Binding a helical patch on a DUF302 protein from Picrophilus torridus

The site on this DUF302 domain-containing protein from Picrophilus torridus mixes two kinds of chemistry. Small and hydrophobic residues lie along its helices, while flexible, mostly positive side chains line the edge and continue into the terminal loop. A binder has to cover the first kind while leaving the second paired or in water. The candidate is an 83-residue helical minibinder. All structures and binding changes here are a computational model's predictions, not observations.

Target sequence: MFSEFKSSYDFNETLIKIKDFLNKNNVTIFCEVDHKKNAESVNMELNNEYLIVFGSPVLGTHLMIDNPRSGIELPLRILIYEKDGVNVLYVEPEYLKSVFDLGDEYINKISGLIKALESGLKNRNI

Starting binder: SFRFFDLFHRFLDGDKTVTAEQLREAKPETIRELQQRIREAERQIAQASSGEERERLEERRALLKEYVREVPILFQYYLDQHP

Folding the sequences together gives this model.
Amino acid sequence: MFSEFKSSYDFNETLIKIKDFLNKNNVTIFCEVDHKKNAESVNMELNNEYLIVFGSPVLGTHLMIDNPRSGIELPLRILIYEKDGVNVLYVEPEYLKSVFDLGDEYINKISGLIKALESGLKNRNI
Amino acid sequence: SFRFFDLFHRFLDGDKTVTAEQLREAKPETIRELQQRIREAERQIAQASSGEERERLEERRALLKEYVREVPILFQYYLDQHP
Repeated sequence: MFSEFKSSYDFNETLIKIKDFLNKNNVTIFCEVDHKKNAESVNMELNNEYLIVFGSPVLGTHLMIDNPRSGIELPLRILIYEKDGVNVLYVEPEYLKSVFDLGDEYINKISGLIKALESGLKNRNI
Repeated sequence: SFRFFDLFHRFLDGDKTVTAEQLREAKPETIRELQQRIREAERQIAQASSGEERERLEERRALLKEYVREVPILFQYYLDQHP
């Protein structure tokens, strides 16, 4: 199960803010995939779409000790894409917990991290 | 704006002067303010003159309720960074 939210910033600024947040929280960015650039390399058009693969070896190892099958969904990923604004999509930590029978401790830490990241991308003018 | 979220965003931006006590004090204040806006939205929904207006107001109410749920989660995140 996926969750998503709209960023209050444009595409490039959203990427910068996400990477800055991850770096400030000592979270490793393992790789990045620029889907639009890849589409262009084969002469195809795609709206901005970008994947950030991130995690912590400590957190990931704890989850995989709990259930080695969880490694198929690790490291974590965030997808940023443009469609009627800038969208940020991720796998819900509770989904991972449910599917792999994982403990609460590290799942709750991941949930907090993602919610804090989301908070930094929201403008709460309502 | 909401005091808890303003403080929390300052913390995210690297402001080391933001304290657990400031956030703890801002929590009930922000929750009360959010709940006031939820009640206002509910009154406006009851008086909505069109389906489009009602839907917009329902979405606003849902967003405000989400913000209420976020406050304790973000506060715990702050505490986890400052054991």

The binder approaches mainly with its first and third helices, facing target Phe21, Asn25 and the stretch from Gly112 to Ile126. Every substitution is in the binder, and each round is compared with the parent, the best design so far.

Round 1 makes Leu74→Met on the third helix, where the leucine rests against target Lys115, Ala116 and Ser119. Predicted affinity is much lower, and the model finds no reliable placement for the binder. Methionine is also hydrophobic, so the likely problem is shape: a flexible, unbranched chain may fit less well than compact leucine.

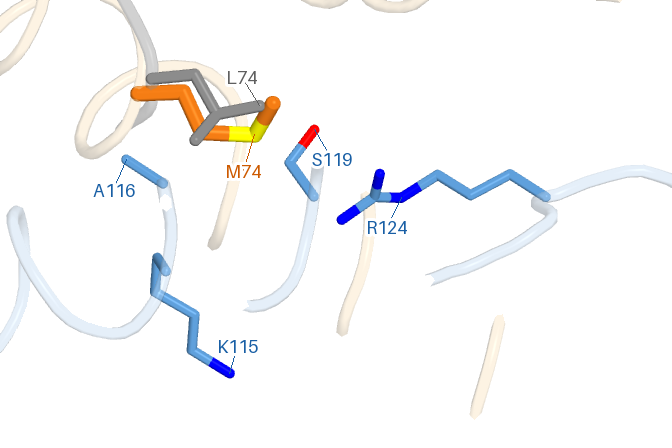
Leu74→Met beside target Lys115, Ala116, Ser119 and Arg124, with the old side chain gray, the new one orange and target residues blue. Here and below, any dashes link polar atoms that lie close in one sampled model; the text goes by what most predictions agree on, which may be fewer bonds.

Round 2 combines Glu70→Ser/Tyr77→Thr, both on the third helix. Glu70 forms salt bridges with target Lys115, Lys122 and Arg124, close to the like charge of Glu118. Tyr77 covers target Gly112, Leu113 and Ala116 and hydrogen-bonds to Asn25. The pair underperforms badly in silico, leaving the binding mode uncertain. Losing either the charge or the ring could be responsible.

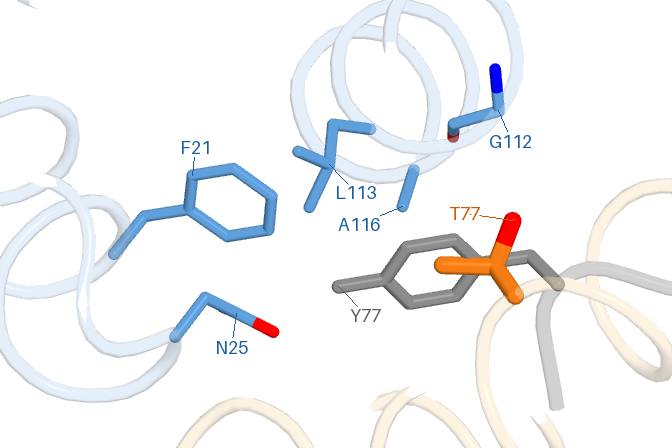
Tyr77→Thr with target Phe21, Asn25, Gly112, Leu113 and Ala116.

Round 3 tests Arg37→Asn/Tyr77→Ser. Arg37 reaches from the second helix to hydrogen-bond with the backbone of target Ile126, while Tyr77 lies over the Gly112 patch. The change is predicted to impair binding severely, and no dependable complex emerges. Serine probably leaves the patch uncovered, although the shortening at position 37 may also contribute.

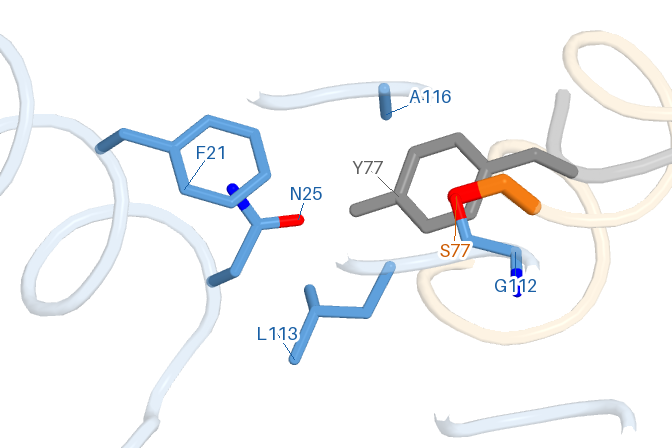
Tyr77→Ser with target Phe21, Asn25, Gly112, Leu113 and Ala116.

In round 4, Leu74→Tyr replaces the leucine that meets target Lys115, Ala116 and Ser119. Predicted affinity is again far lower, with no trustworthy docking geometry. A rigid ring may be hard to accommodate where the two helices come close together.

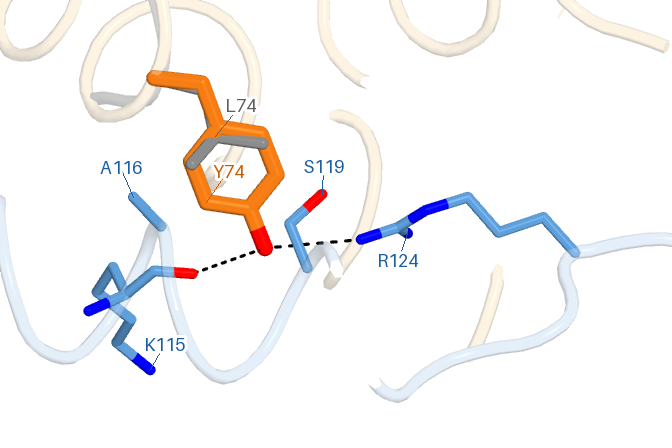
Leu74→Tyr facing target Lys115, Ala116, Ser119 and Arg124.

Round 5 pairs Phe5→Met/Tyr77→Phe. Phe5, on the first helix, leans on target Arg124, and the Tyr77 hydroxyl bonds to target Asn25. This variant outperforms the parent in silico and replaces it. Met5 only grazes target Ser119. Phe77 gives up the hydrogen bond but still covers the patch, now touching target Phe21 as well. Binder Asp80 gains a salt bridge with target Lys109, while a few contacts to Ser119, Lys122 and Arg124 lapse. The ring seems sufficient at 77, but neither substitution can be credited alone.

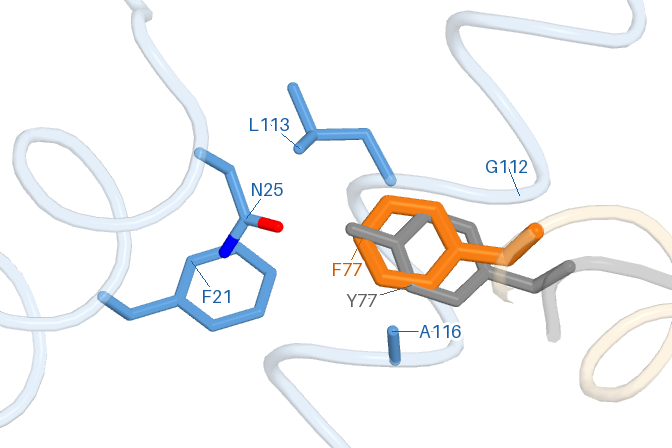
Tyr77→Phe among target Phe21, Asn25, Gly112, Leu113 and Ala116.

Round 6 introduces Leu63→Ala/Phe77→Lys on the third helix. Leu63 touches target Ile126, and Phe77 spans target Phe21, Asn25, Gly112, Leu113 and Ala116. Together they are predicted to impair binding greatly, and the binder's position becomes unclear. A charged amine probably suits the largely nonpolar patch poorly, though trimming Leu63 could hurt too.

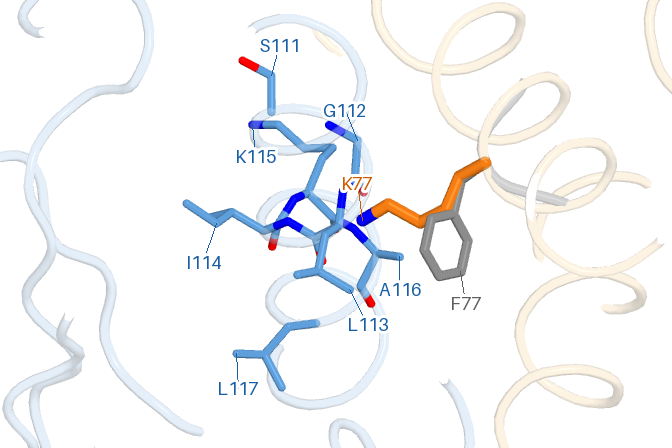
Phe77→Lys, overlaid on the parent's pose, with target residues Ser111 through Leu117.

Round 7 makes Tyr67→Arg, changing a third-helix ring that lies against target Arg124 and Ile126. Predicted affinity is about the same, so the parent stays. Arg67 merely brushes Ile126, and binder Phe2 loses its contact with that residue. This suggests that the ring's packing on the target's tail is dispensable in this parent.

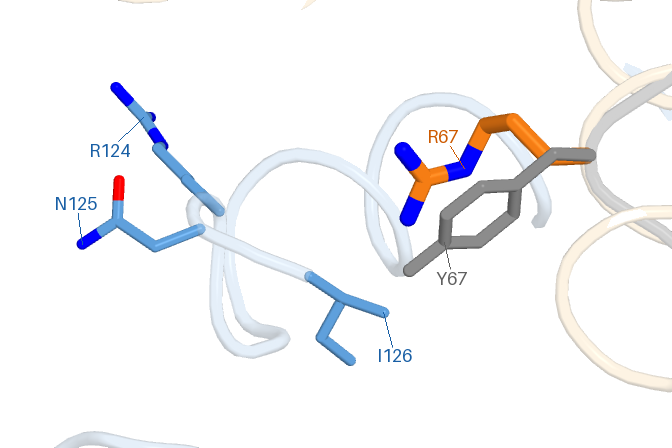
Tyr67→Arg near target Arg124, Asn125 and Ile126.

In round 8, Phe77→Leu alters the side chain lying between target Phe21 and the Gly112 patch. It underperforms by a wide margin in silico, without settling into a credible complex. As a single substitution, it indicates that hydrophobicity is not enough here. Glycine and alanine leave a shallow, open surface that a flat ring probably covers better than a branched chain.

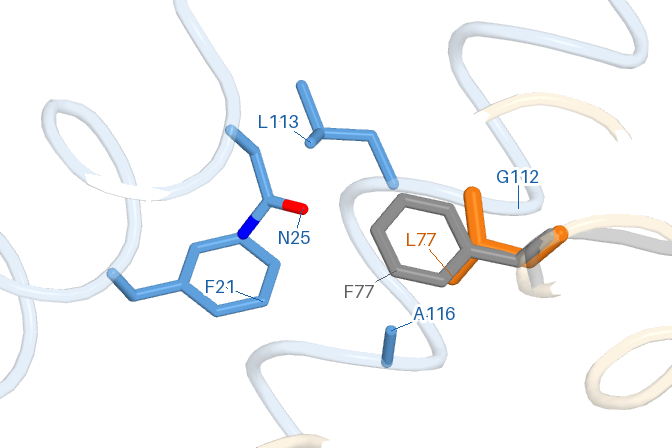
Phe77→Leu, overlaid on the parent's pose, with target Phe21, Asn25, Gly112, Leu113 and Ala116.

Round 9 applies Leu74→Ser at the contact with target Lys115, Ala116 and Ser119. Predicted affinity is sharply lower, and the pose is unresolved. Serine would likely leave a gap. With flexible, larger and smaller replacements all faring poorly, this position appears to select for leucine's particular size and shape.

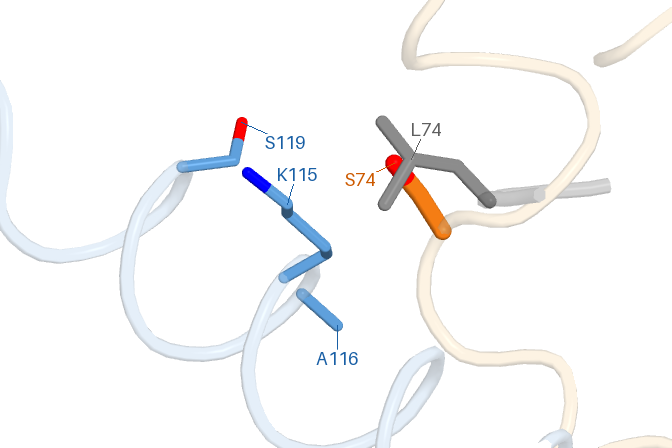
Leu74→Ser opposite target Lys115, Ala116 and Ser119.

Round 10 tries Arg60→Leu on the third helix, where the arginine makes only glancing contact with target Ile126. The variant performs on a par with the parent in silico and is not kept. Leu60 has no persistent partner on the target, consistent with a peripheral position that contributes little.

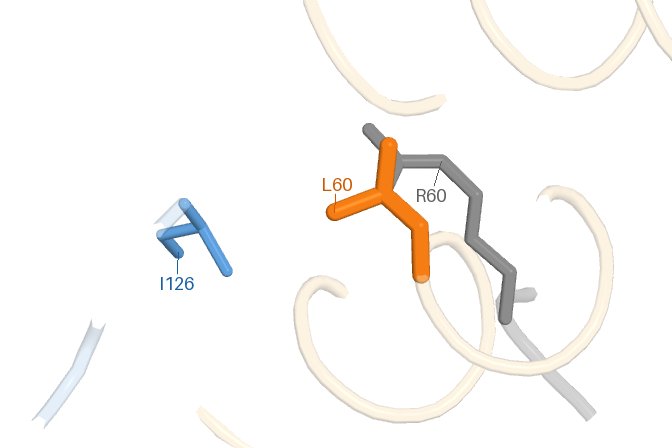
Arg60→Leu near target Ile126.

Round 11 makes Phe2→Leu in the binder's N-terminal loop, which in this parent rests on target Ile126. Predicted binding is essentially unchanged, and Phe2 stays. Leucine maintains the contact, so this flexible edge apparently has no special need for a ring.

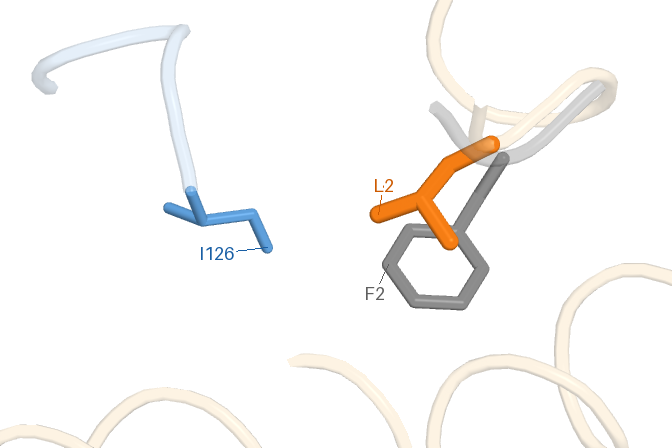
Phe2→Leu alongside target Ile126.

In round 12, Ile73→Asp changes a third-helix residue that lies along target Lys115. The substitution is predicted to impair binding substantially. Asp73 does form a salt bridge with Lys115, but binder Glu66 and Glu70 both lose theirs, and Glu70 pairs with target Lys122 instead. The new acid seems to compete for a lysine that already has partners, while offering less nonpolar cover for its stem. Aspartate is also a poor helix former.

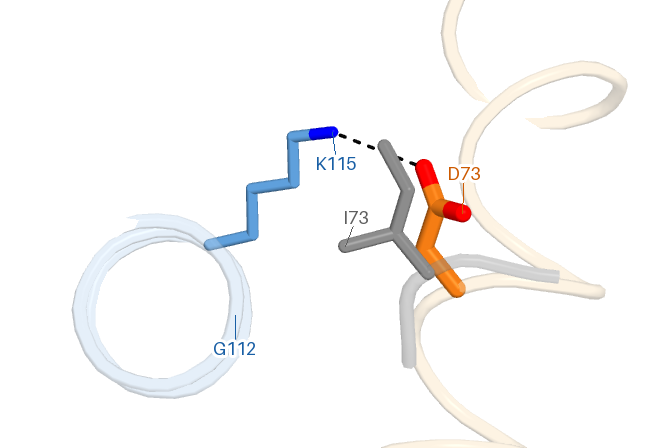
Ile73→Asp with target Gly112 and Lys115.

Round 13 shortens an acid with Glu70→Asp. In the parent, the glutamate lies against target Lys115 and forms salt bridges with it and Arg124. Predicted affinity is higher, and this design becomes the parent. Asp70 keeps both the packing and the charge pair with Lys115 but no longer reaches Arg124. A shorter chain may cost less to hold in place, though the contacts alone do not explain the gain.

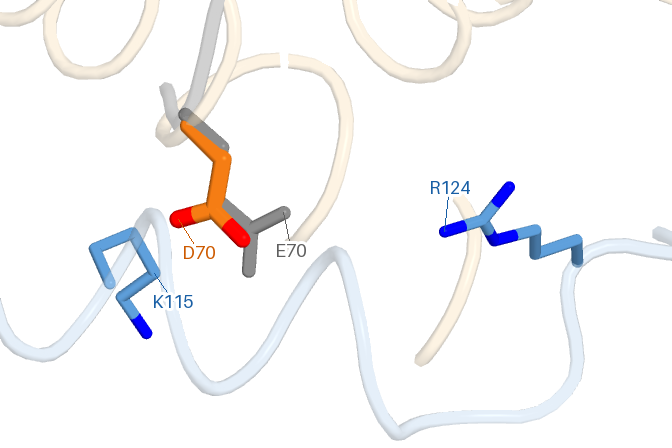
Glu70→Asp with target Lys115 and Arg124.

Round 14 tests His9→Gln on the first helix. The histidine hydrogen-bonds to both the backbone and side chain of target Ser119 and leans on Arg124. The variant underperforms in silico. Gln9 bonds to Arg124 instead of Ser119, and binder Asp13 loses its salt bridge with that arginine, although Met5 gains contact with it. The rigid imidazole probably presents its polar atoms to Ser119 better than a mobile amide does.

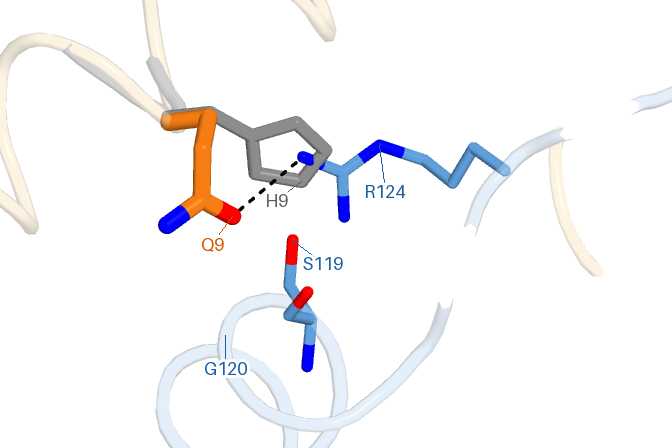
His9→Gln near target Ser119, Gly120 and Arg124.

Round 15 combines Leu74→Phe/Phe77→Tyr. Leu74 meets target Lys115, Ala116 and Ser119, and Phe77 covers the neighboring patch out to Phe21. Predicted affinity is much lower. Phe74 touches the same residues as leucine, and Tyr77 hydrogen-bonds to target Asn25, but both Tyr77 and binder Leu12 are out of contact with target Phe21. Extra bulk at 74 may shift the binder, though this round alone cannot separate the substitutions.

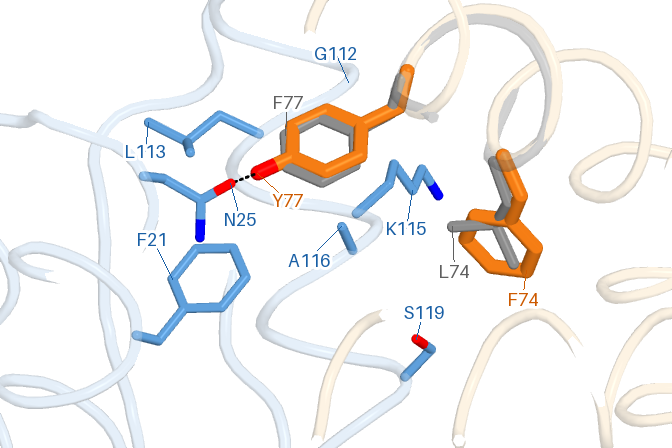
Leu74→Phe/Phe77→Tyr with target Phe21, Asn25, Gly112, Leu113, Lys115, Ala116 and Ser119.

Round 16 makes Phe77→Tyr alone, adding a hydroxyl to the ring that touches target Phe21, Asn25, Gly112, Leu113 and Ala116. It is predicted to improve binding and is carried forward. Tyr77 retains all that packing and adds a hydrogen bond to Asn25, the likely source of the gain. Binder Leu12 moves from target Phe21 to Ser119, and Asp70 comes near target Glu118. The comparison assigns the loss in round 15 to Phe74, and hints that Met5 was the helpful part of round 5, although the background has since changed.

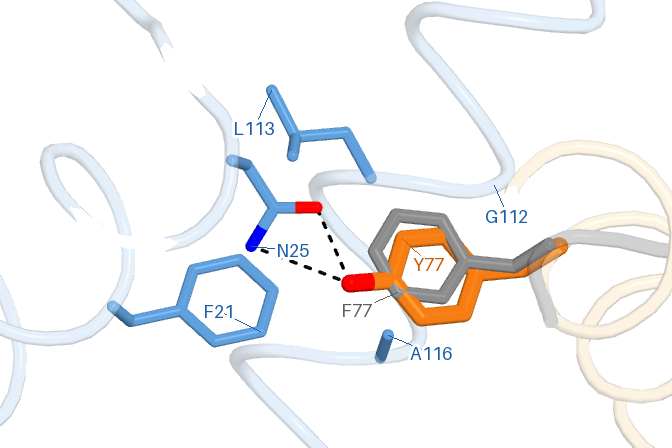
Phe77→Tyr among target Phe21, Asn25, Gly112, Leu113 and Ala116.

Round 17 pairs Met5→Phe/Tyr67→Phe, at positions that both now touch target Ile126. The variant underperforms heavily in silico. Phe5 turns to target Arg124, and Phe67 spreads across Lys122, Arg124 and Ile126. Nearby contacts rearrange, with binder Phe2 leaving Ile126 and His9 leaving Arg124. Broader packing evidently need not help. Since position 67 tolerated arginine earlier, Phe5 is the more natural suspect, but it is not tested alone.

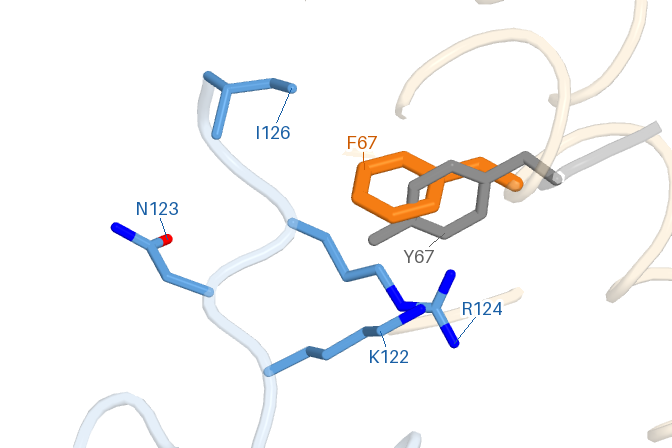
Tyr67→Phe beside target Lys122, Asn123, Arg124 and Ile126.

In round 18, Asp13→Glu lengthens the first-helix acid that pairs with target Arg124. Predicted affinity is far lower, so Asp13 stays. The salt bridge survives, and binder His9, Arg37 and Leu63 gain contacts with the target's tail, but Leu12 loses its packing on target Ser119 and Tyr77 on Asn25. The longer chain may nudge the binder out of register, though these shifts hardly account for so large a loss.

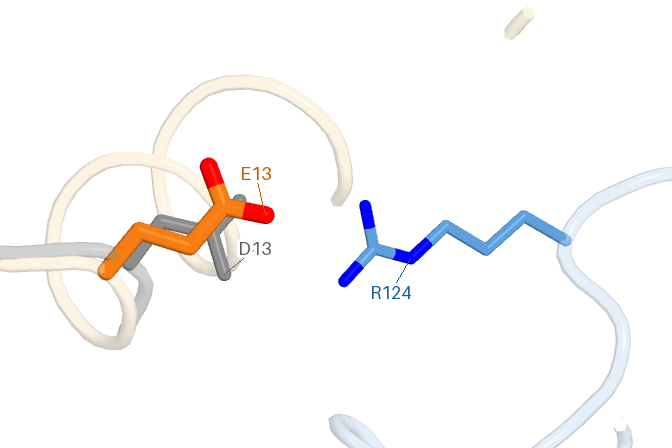
Asp13→Glu with target Arg124.

The best design is the one from round 16. It differs from the start by Phe5→Met/Glu70→Asp, with position 77 back to tyrosine. Its predicted affinity is much higher than that of the starting binder, and its interface is modelled with confidence.

Final binder: SFRFMDLFHRFLDGDKTVTAEQLREAKPETIRELQQRIREAERQIAQASSGEERERLEERRALLKEYVRDVPILFQYYLDQHP

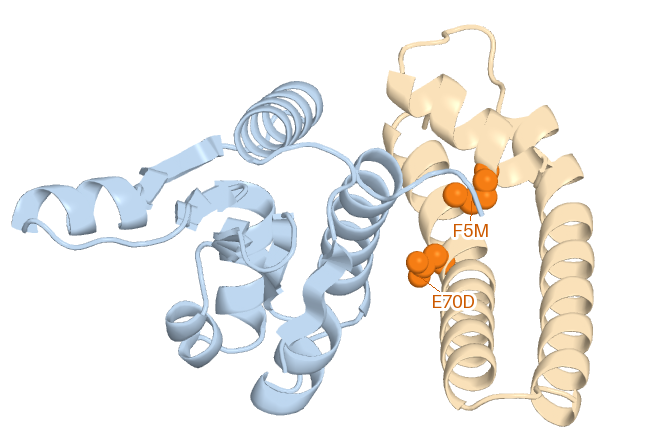
The final complex, with the target pale blue, the binder pale orange and the side chains that differ from the start as orange spheres.

The predictions favor an interface carried by closely fitted residues on the binder's third helix. Position 77 needs an aromatic ring over target Gly112, Leu113 and Ala116, preferably tyrosine, which can also bond to Asn25. Position 74 needs leucine against target Lys115, Ala116 and Ser119. Along that lysine, the model prefers nonpolar Ile73 for the stem and a short acid, Asp70, for the charge.

On the first helix, the predictions favor His9 for hydrogen bonding to target Ser119, Asp13 for pairing with Arg124 and, less certainly, methionine at 5. Binder positions 2, 60 and 67, around target Ile126, look more permissive, each accepting a substitution without predicted gain. The changes to avoid are replacing the ring at 77 with a nonaromatic side chain, altering the size or shape of Leu74, crowding target Lys115 with another acid at 73, and lengthening the acids at 13 or 70.